Researcher: The starting design is a 90-residue minibinder: MSEEEMEELVRRLRGRARLIAALYRRFDFVAITVVEDPRGKFIGLVYPGGEVVPPPDEDQIRALERVVDEDPSLPESERRRLRRALEALR

Its target comes from the Enterobacteriaceae 3-oxoacyl-[acyl-carrier-protein] reductase FabG: MTERIALVTGGSRGLGKNAALKLADKGVGILLTWNSSQQEALDVVREIEQKGMKAAALQLNVGDVTHFDAFARQVEEKLHEVWQRSSFDYLLNNAGVGLYAPLC

Backbone model:
Amino acid sequence: MTERIALVTGGSRGLGKNAALKLADKGVGILLTWNSSQQEALDVVREIEQKGMKAAALQLNVGDVTHFDAFARQVEEKLHEVWQRSSFDYLLNNAGVGLYAPLC
Amino acid sequence: MSEEEMEELVRRLRGRARLIAALYRRFDFVAITVVEDPRGKFIGLVYPGGEVVPPPDEDQIRALERVVDEDPSLPESERRRLRRALEALR
Repeated sequence: MTERIALVTGGSRGLGKNAALKLADKGVGILLTWNSSQQEALDVVREIEQKGMKAAALQLNVGDVTHFDAFARQVEEKLHEVWQRSSFDYLLNNAGVGLYAPLC
Repeated sequence: MSEEEMEELVRRLRGRARLIAALYRRFDFVAITVVEDPRGKFIGLVYPGGEVVPPPDEDQIRALERVVDEDPSLPESERRRLRRALEALR
């Protein structure tokens, strides 16, 4: 009945993007984050919407914890805008500040 | 695990713990945390109160406990919640 919603940090590329797409294949609405490229995030949102699921994107730099409270307010606003809800169901806590990501 | 590798793992996990804490002030949700080695290799997912597939090893659990115990910005109630979640993973 009610669509499940997952917040996927770092969902615009890599493992986060793949996870977001797989969750959308399972009927989960996706709120994803991006740090440096809004266009990559919007492309993923469009891909999820083409599967018939609702999706949205927000900017988040997980390396800057001073902005997390403002981010939480943005999440609340986006949930109301897109899903008419006040909460979500799952956090996929994927984004990280990795010095080794491309070298590993 | 080298000291450098442990320090990098702690730093990445600290950011994730801080995000969880900030979100719990406004939302009720189930946190699923990506677990990686210091080089960013995917190891598994952690579900609150459930099994990990694959489960984190003891070094990763100890790194998370260090982040939780040593972060002075975590409210005590959030610190307690995170500790219980980590203990459940053992």

How does the binder sit?

Modeller: It has no reliable placement on the target. All structures here are predictions, and the binding outcomes are computed from them, not measured.

Researcher: What does the binder mutant Leu19Tyr + Ala31Gln + Phe42Arg + Leu45Ile do?

Modeller: It is computed to be unfavorable. The edits span helix 1, two strands and a loop, but neither version settles into a pose that could explain why.

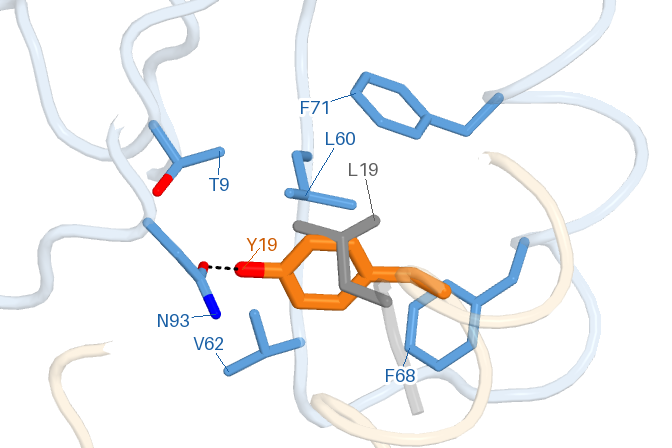
Leu19Tyr, old side chain gray and new orange, with target residues including Leu60, Phe68 and Phe71 in blue. Only one of the repeated predictions is pictured each time, with dashes for its possible hydrogen bonds; the text counts only contacts that most of the models share.

Researcher: And Ala22Arg + Phe27Ile + Ile32Trp + Val34Trp?

Modeller: A predicted loss. Strand 1 gains two bulky rings and helix 1 a charge, with placement still uncertain.

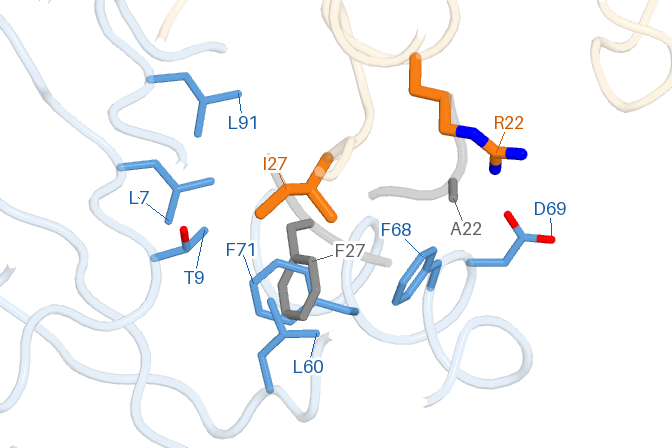
Phe27Ile and Ala22Arg, overlaid on the mutant's pose, with target Phe68, Asp69 and Phe71.

Researcher: Arg16Ala + Arg39Asp?

Modeller: That is predicted to be neutral. Removing positive charges from helix 1 and a loop leaves the pose unresolved.

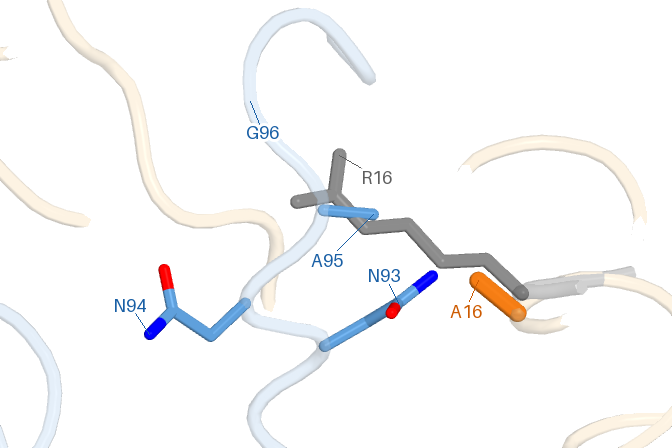
Arg16Ala with target Asn93 through Gly96.

Researcher: How about Arg16Met + Leu19Val + Arg26Phe + Glu36Leu?

Modeller: This mutant is predicted to bind more weakly. Three charged side chains become hydrophobic, with no dependable contacts to interpret.

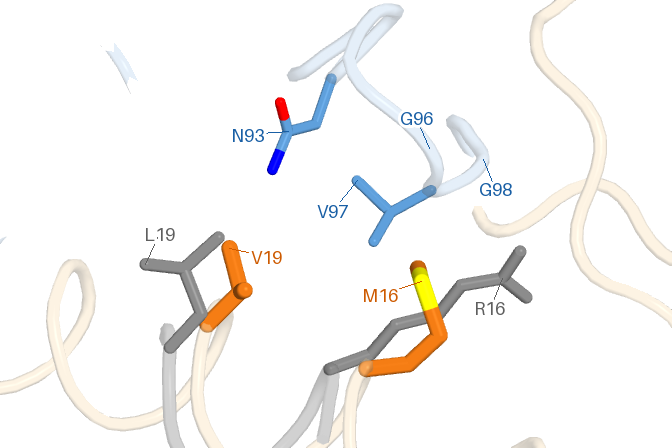
Arg16Met and Leu19Val, overlaid on the mutant's pose, with target Asn93 and Val97.

Researcher: Leu19Met + Phe27Tyr + Phe29His + Ala31Leu?

Modeller: It is predicted to be harmful. Two loop rings become more polar, but without a trustworthy pose the cause is unclear.

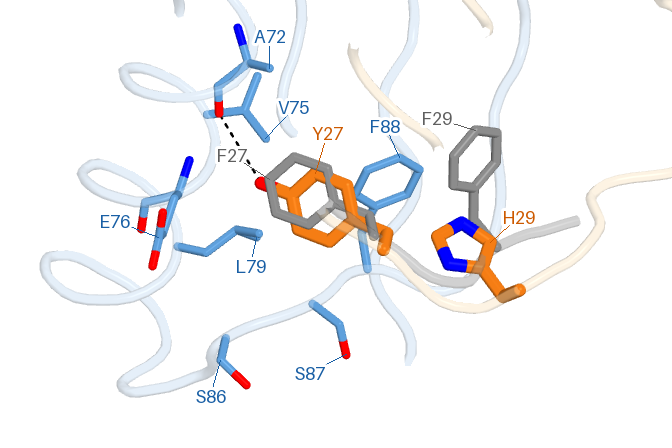
Phe27Tyr and Phe29His with target Val75, Leu79 and Phe88.

Researcher: Arg26Glu + Arg39His?

Modeller: A predicted loss. A charge reverses on helix 1 and a loop loses an arginine, again without a settled pose. The start remains the current lead.

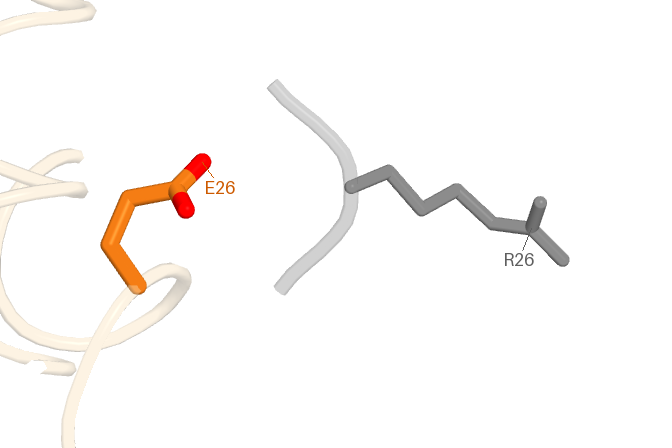
Arg26Glu, overlaid on the mutant's pose.

Researcher: What about Val35Ala + Ala85Phe?

Modeller: A large predicted gain, making this the current lead. The binder now has a credible pose. Yet neither Ala35 on strand 1 nor Phe85 on helix 3 touches the target consistently, so their contacts don't explain it.

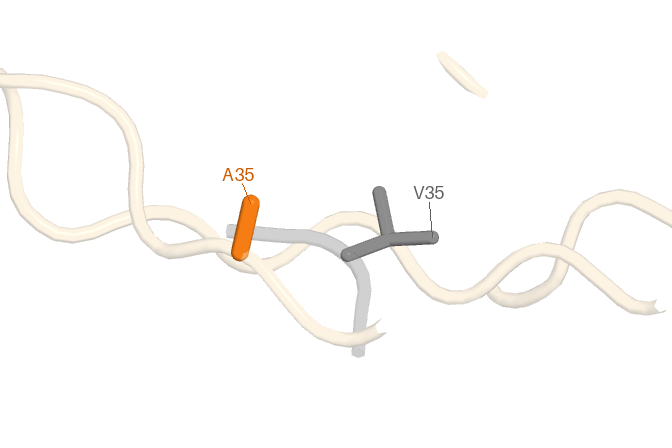
Val35Ala on the binder.

Researcher: Arg18Pro + Leu23Lys + Phe27Val + Val34Leu?

Modeller: These are predicted to be strongly deleterious, and the pose becomes unreliable. In the current lead, Arg18 rests against target Val65 and Phe68, Leu23 against target Phe71, Ala72 and Leu91, and Phe27 against a patch including target Val75 and Phe88. Proline may disrupt helix 1, lysine may bury a charge, and valine may leave a gap.

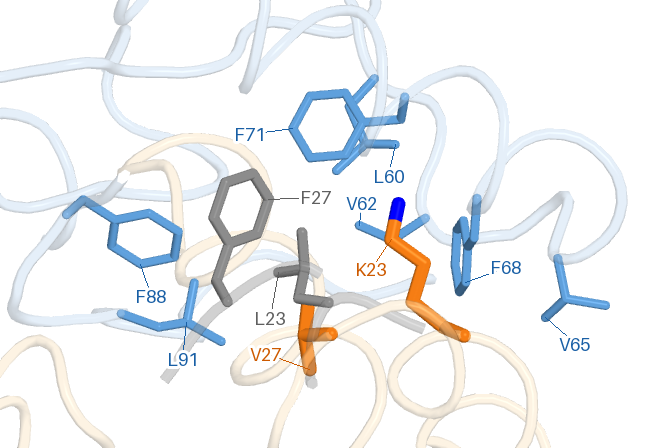
Phe27Val and Leu23Lys, overlaid on the earlier pose, with target Phe71, Phe88 and Leu91.

Researcher: Ser2Thr + Pro48Gly?

Modeller: A large predicted loss, unexplained by contacts. Neither loop position engages the target steadily, before or after.

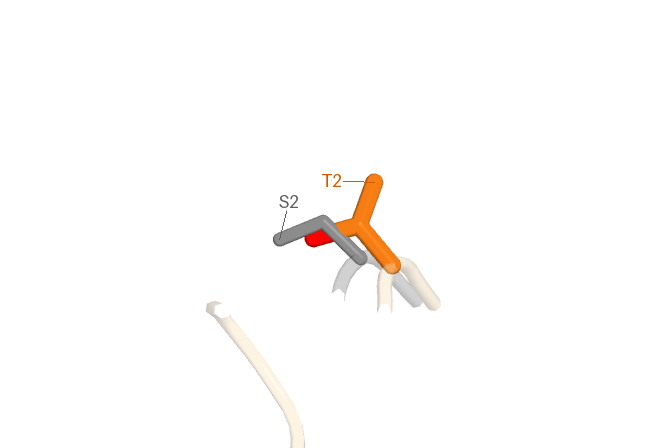
Ser2Thr, overlaid on the mutant's pose.

Researcher: And Arg16Ala + Arg84Glu?

Modeller: The pair is computed to be favorable and joins the current lead. Ala16 only grazes target Asn93, giving up arginine's hydrogen bonds to Asn93, Asn94 and Ala95. On helix 3, Glu84 brushes target Arg4 and Tyr90, where arginine had no stable contact. An acid may suit Arg4 better, though neither edit is isolated. The pose also shifts: binder Leu23 trades target Phe71 for Leu7, while binder Phe29 and Val30 gain packing against target Asp89 and Tyr90, respectively.

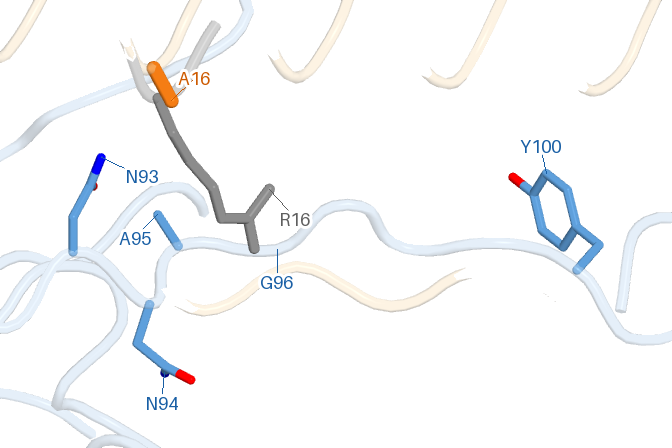
Arg16Ala with target Asn93, Asn94 and Ala95.

Researcher: Arg12Glu + Arg18Glu + Ala31Asn + Asp37Asn?

Modeller: This mutant is predicted to bind far more weakly and has no clear placement. Previously, Arg12 and, lightly, Asp37 touch target Leu99, Arg18 meets target Val65 and Phe68, and Ala31 meets target Leu91. Shorter, acidic side chains on helix 1 and a polar residue at 31 may suit these hydrophobic partners poorly.

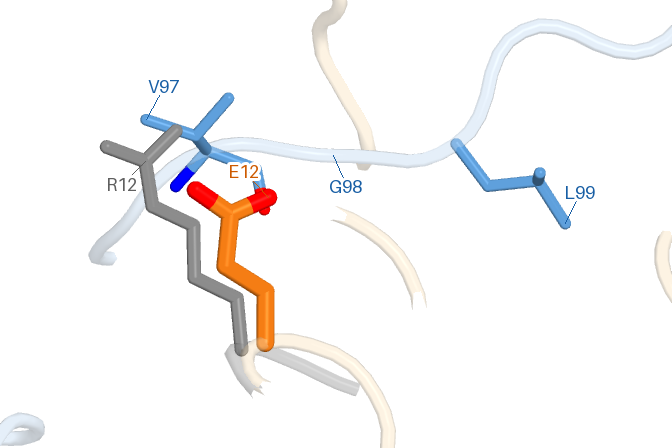
Arg12Glu with target Val97, Gly98 and Leu99.

Researcher: Leu23Trp + Arg81Lys?

Modeller: It is computed to be strongly unfavorable. Trp23 reaches target Phe71, Val75 and Phe88 but leaves Leu91, and Lys81 on helix 3 forms a salt bridge with target Asp89 while nearing the like-charged Arg4. Binder Arg18, Leu19 and Ala22 lose packing against target Phe68 or Phe71, suggesting that tryptophan wedges helix 1 away.

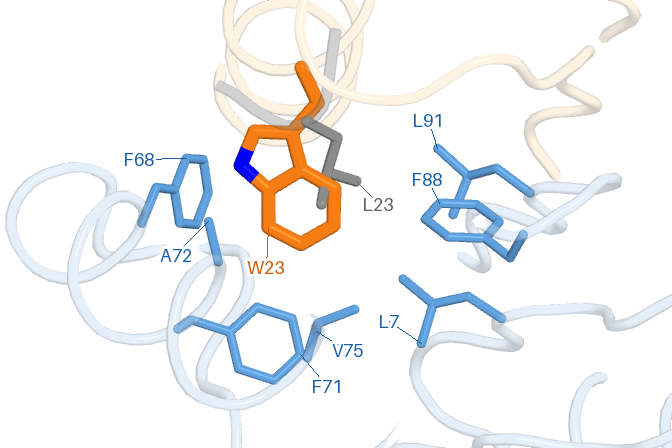
Leu23Trp with target Leu7, Phe71, Val75 and Phe88.

Researcher: How does Thr33Val + Ala88Leu fare?

Modeller: It is predicted to be harmless, but isn't carried forward. Val33 on strand 1 lies against target Asn93, as threonine does. Leu88 on helix 3 replaces glancing contacts with packing against target Lys26, Val28 and Tyr90 and a backbone hydrogen bond to Lys26, for no evident benefit.

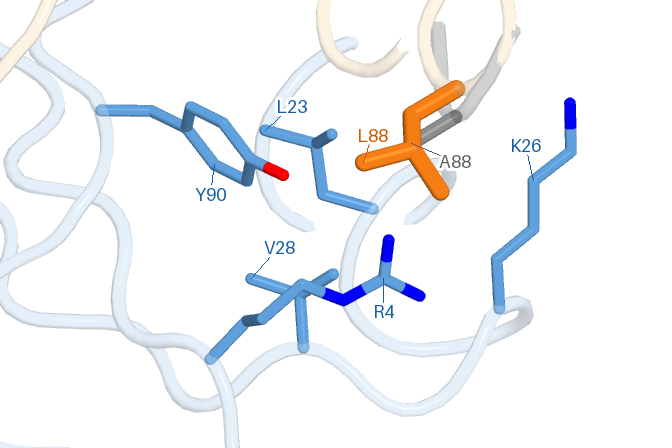
Ala88Leu with target Lys26, Val28 and Tyr90.

Researcher: Ala31Tyr + Arg81Lys?

Modeller: A large predicted loss, with no dependable pose. Ala31 sits against target Leu91, where tyrosine may not fit. However, both mutants containing Arg81Lys fare badly, so that edit may contribute.

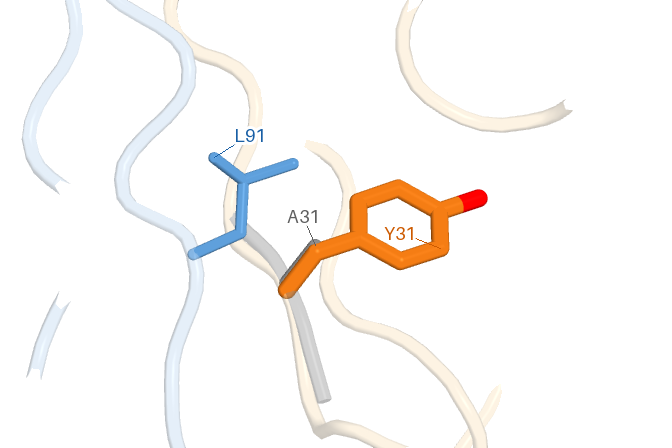
Ala31Tyr with target Leu91.

Researcher: Phe27Leu + Val34Ala?

Modeller: The pair is predicted to be very harmful. In the loop, Leu27 loses the ring's contacts with target Ala72, Leu79 and Ser86, whereas Ala34 retains the backbone hydrogen bond to target Asn93. An underfilled patch around position 27 seems the likelier cause.

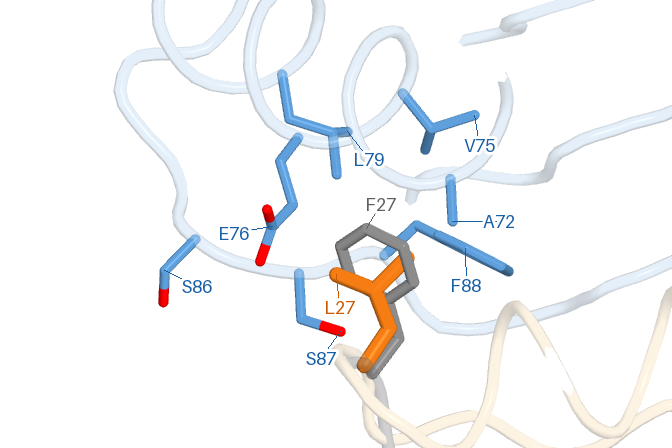
Phe27Leu with target Ala72, Leu79, Ser86 and Phe88.

Researcher: And Val30Ile + Phe85Ala?

Modeller: That mutant is predicted to bind much more weakly. Ile30 preserves valine's strand contacts, but Ala85 loses the packing that Phe85 makes in the current lead against target Leu23, Tyr90, Leu91 and Leu92. The pose shifts, and binder Glu87 loses its hydrogen bond to target Lys26. The ring probably anchors helix 3.

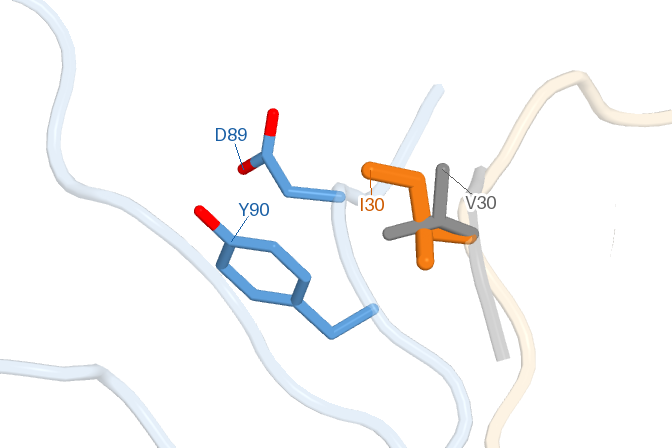
Val30Ile with target Asp89 and Tyr90.

Researcher: Leu19Ala + Phe29His?

Modeller: These edits are predicted to be highly deleterious. On helix 1, Ala19 still touches target Phe68 but no longer reaches Leu60 or Phe71. His29 keeps target Phe88, Asp89 and Leu91 as neighbours, though its polar ring may match them less well. Either change could be responsible.

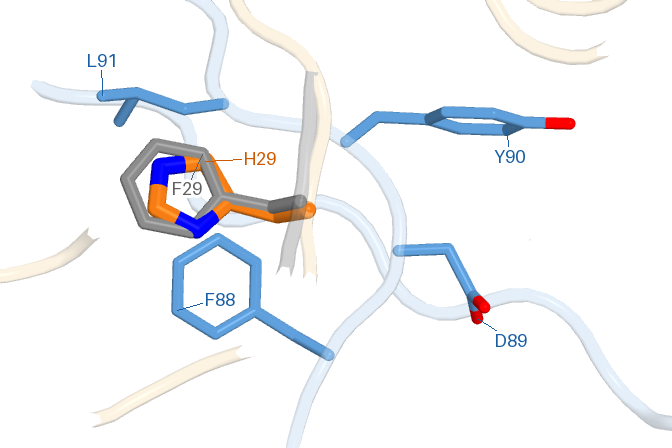
Phe29His with target Phe88 through Leu91.

Researcher: Gly15Leu + Thr33Val + Val34Gln + Leu74Ile?

Modeller: The combination is predicted to be beneficial and becomes the current lead. Gln34 keeps the backbone bond to target Asn93 and adds packing and a hydrogen bond with Asn94, plausibly a good match of amides. On helix 1, Leu15 meets target Gly63, replacing glycine's faint contacts with Val65 and Phe68, and binder Ile20 gains target Leu91. Val33 only skims target Asn93, and loop residue 74 still has no regular partner. No single edit can take the credit.

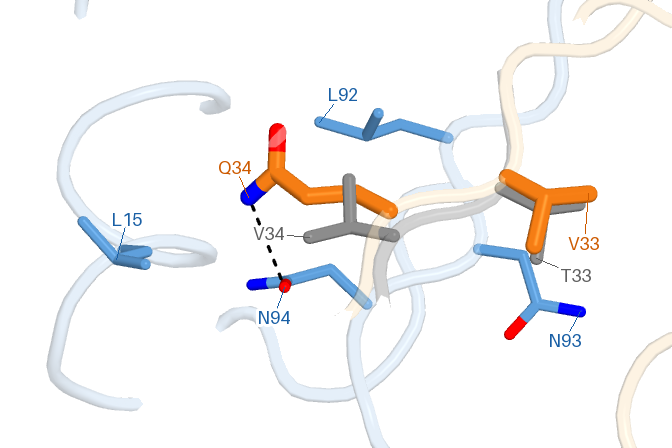
Val34Gln and Thr33Val with target Leu92, Asn93 and Asn94.

Researcher: Which design is best overall?

Modeller: That one, with a confidently modelled interface and a large predicted gain over the start. It carries Gly15Leu + Arg16Ala + Thr33Val + Val34Gln + Val35Ala + Leu74Ile + Arg84Glu + Ala85Phe.

Its sequence: MSEEEMEELVRRLRLAARLIAALYRRFDFVAIVQAEDPRGKFIGLVYPGGEVVPPPDEDQIRALERVVDEDPSIPESERRRLREFLEALR

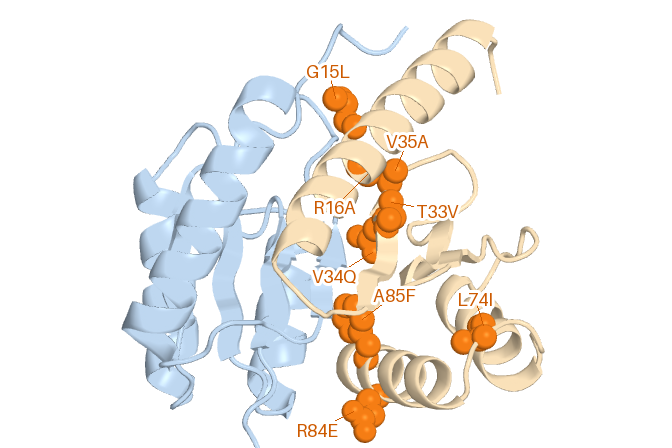
The final complex, target pale blue and binder pale orange, with side chains that differ from the start as orange spheres.

Researcher: What does this target want from a binder?

Modeller: The predictions favor a paired strand flanked by hydrophobic packing. Binder Val30, Ile32 and Gln34 make backbone hydrogen bonds along target Asp89, Leu91 and Asn93, with a small residue at binder position 31 and an amide at 34. On helix 1, leucines at 19 and 23 cover the patch around target Phe68, Phe71 and Leu91. Phenylalanines suit binder positions 27 and 29, beside target Phe88, and position 85, against target Leu23, Tyr90 and Leu92.

Around this core, the model places complementary charges: binder Arg25, Arg26 and Glu84 form salt bridges with target Asp69, Glu76 and Arg4, respectively.

The predictions disfavor shrinking the hydrophobic anchors, making them polar, or putting bulky rings at binder positions 23 and 31. Because every mutant combines edits, these preferences for individual positions remain inferences.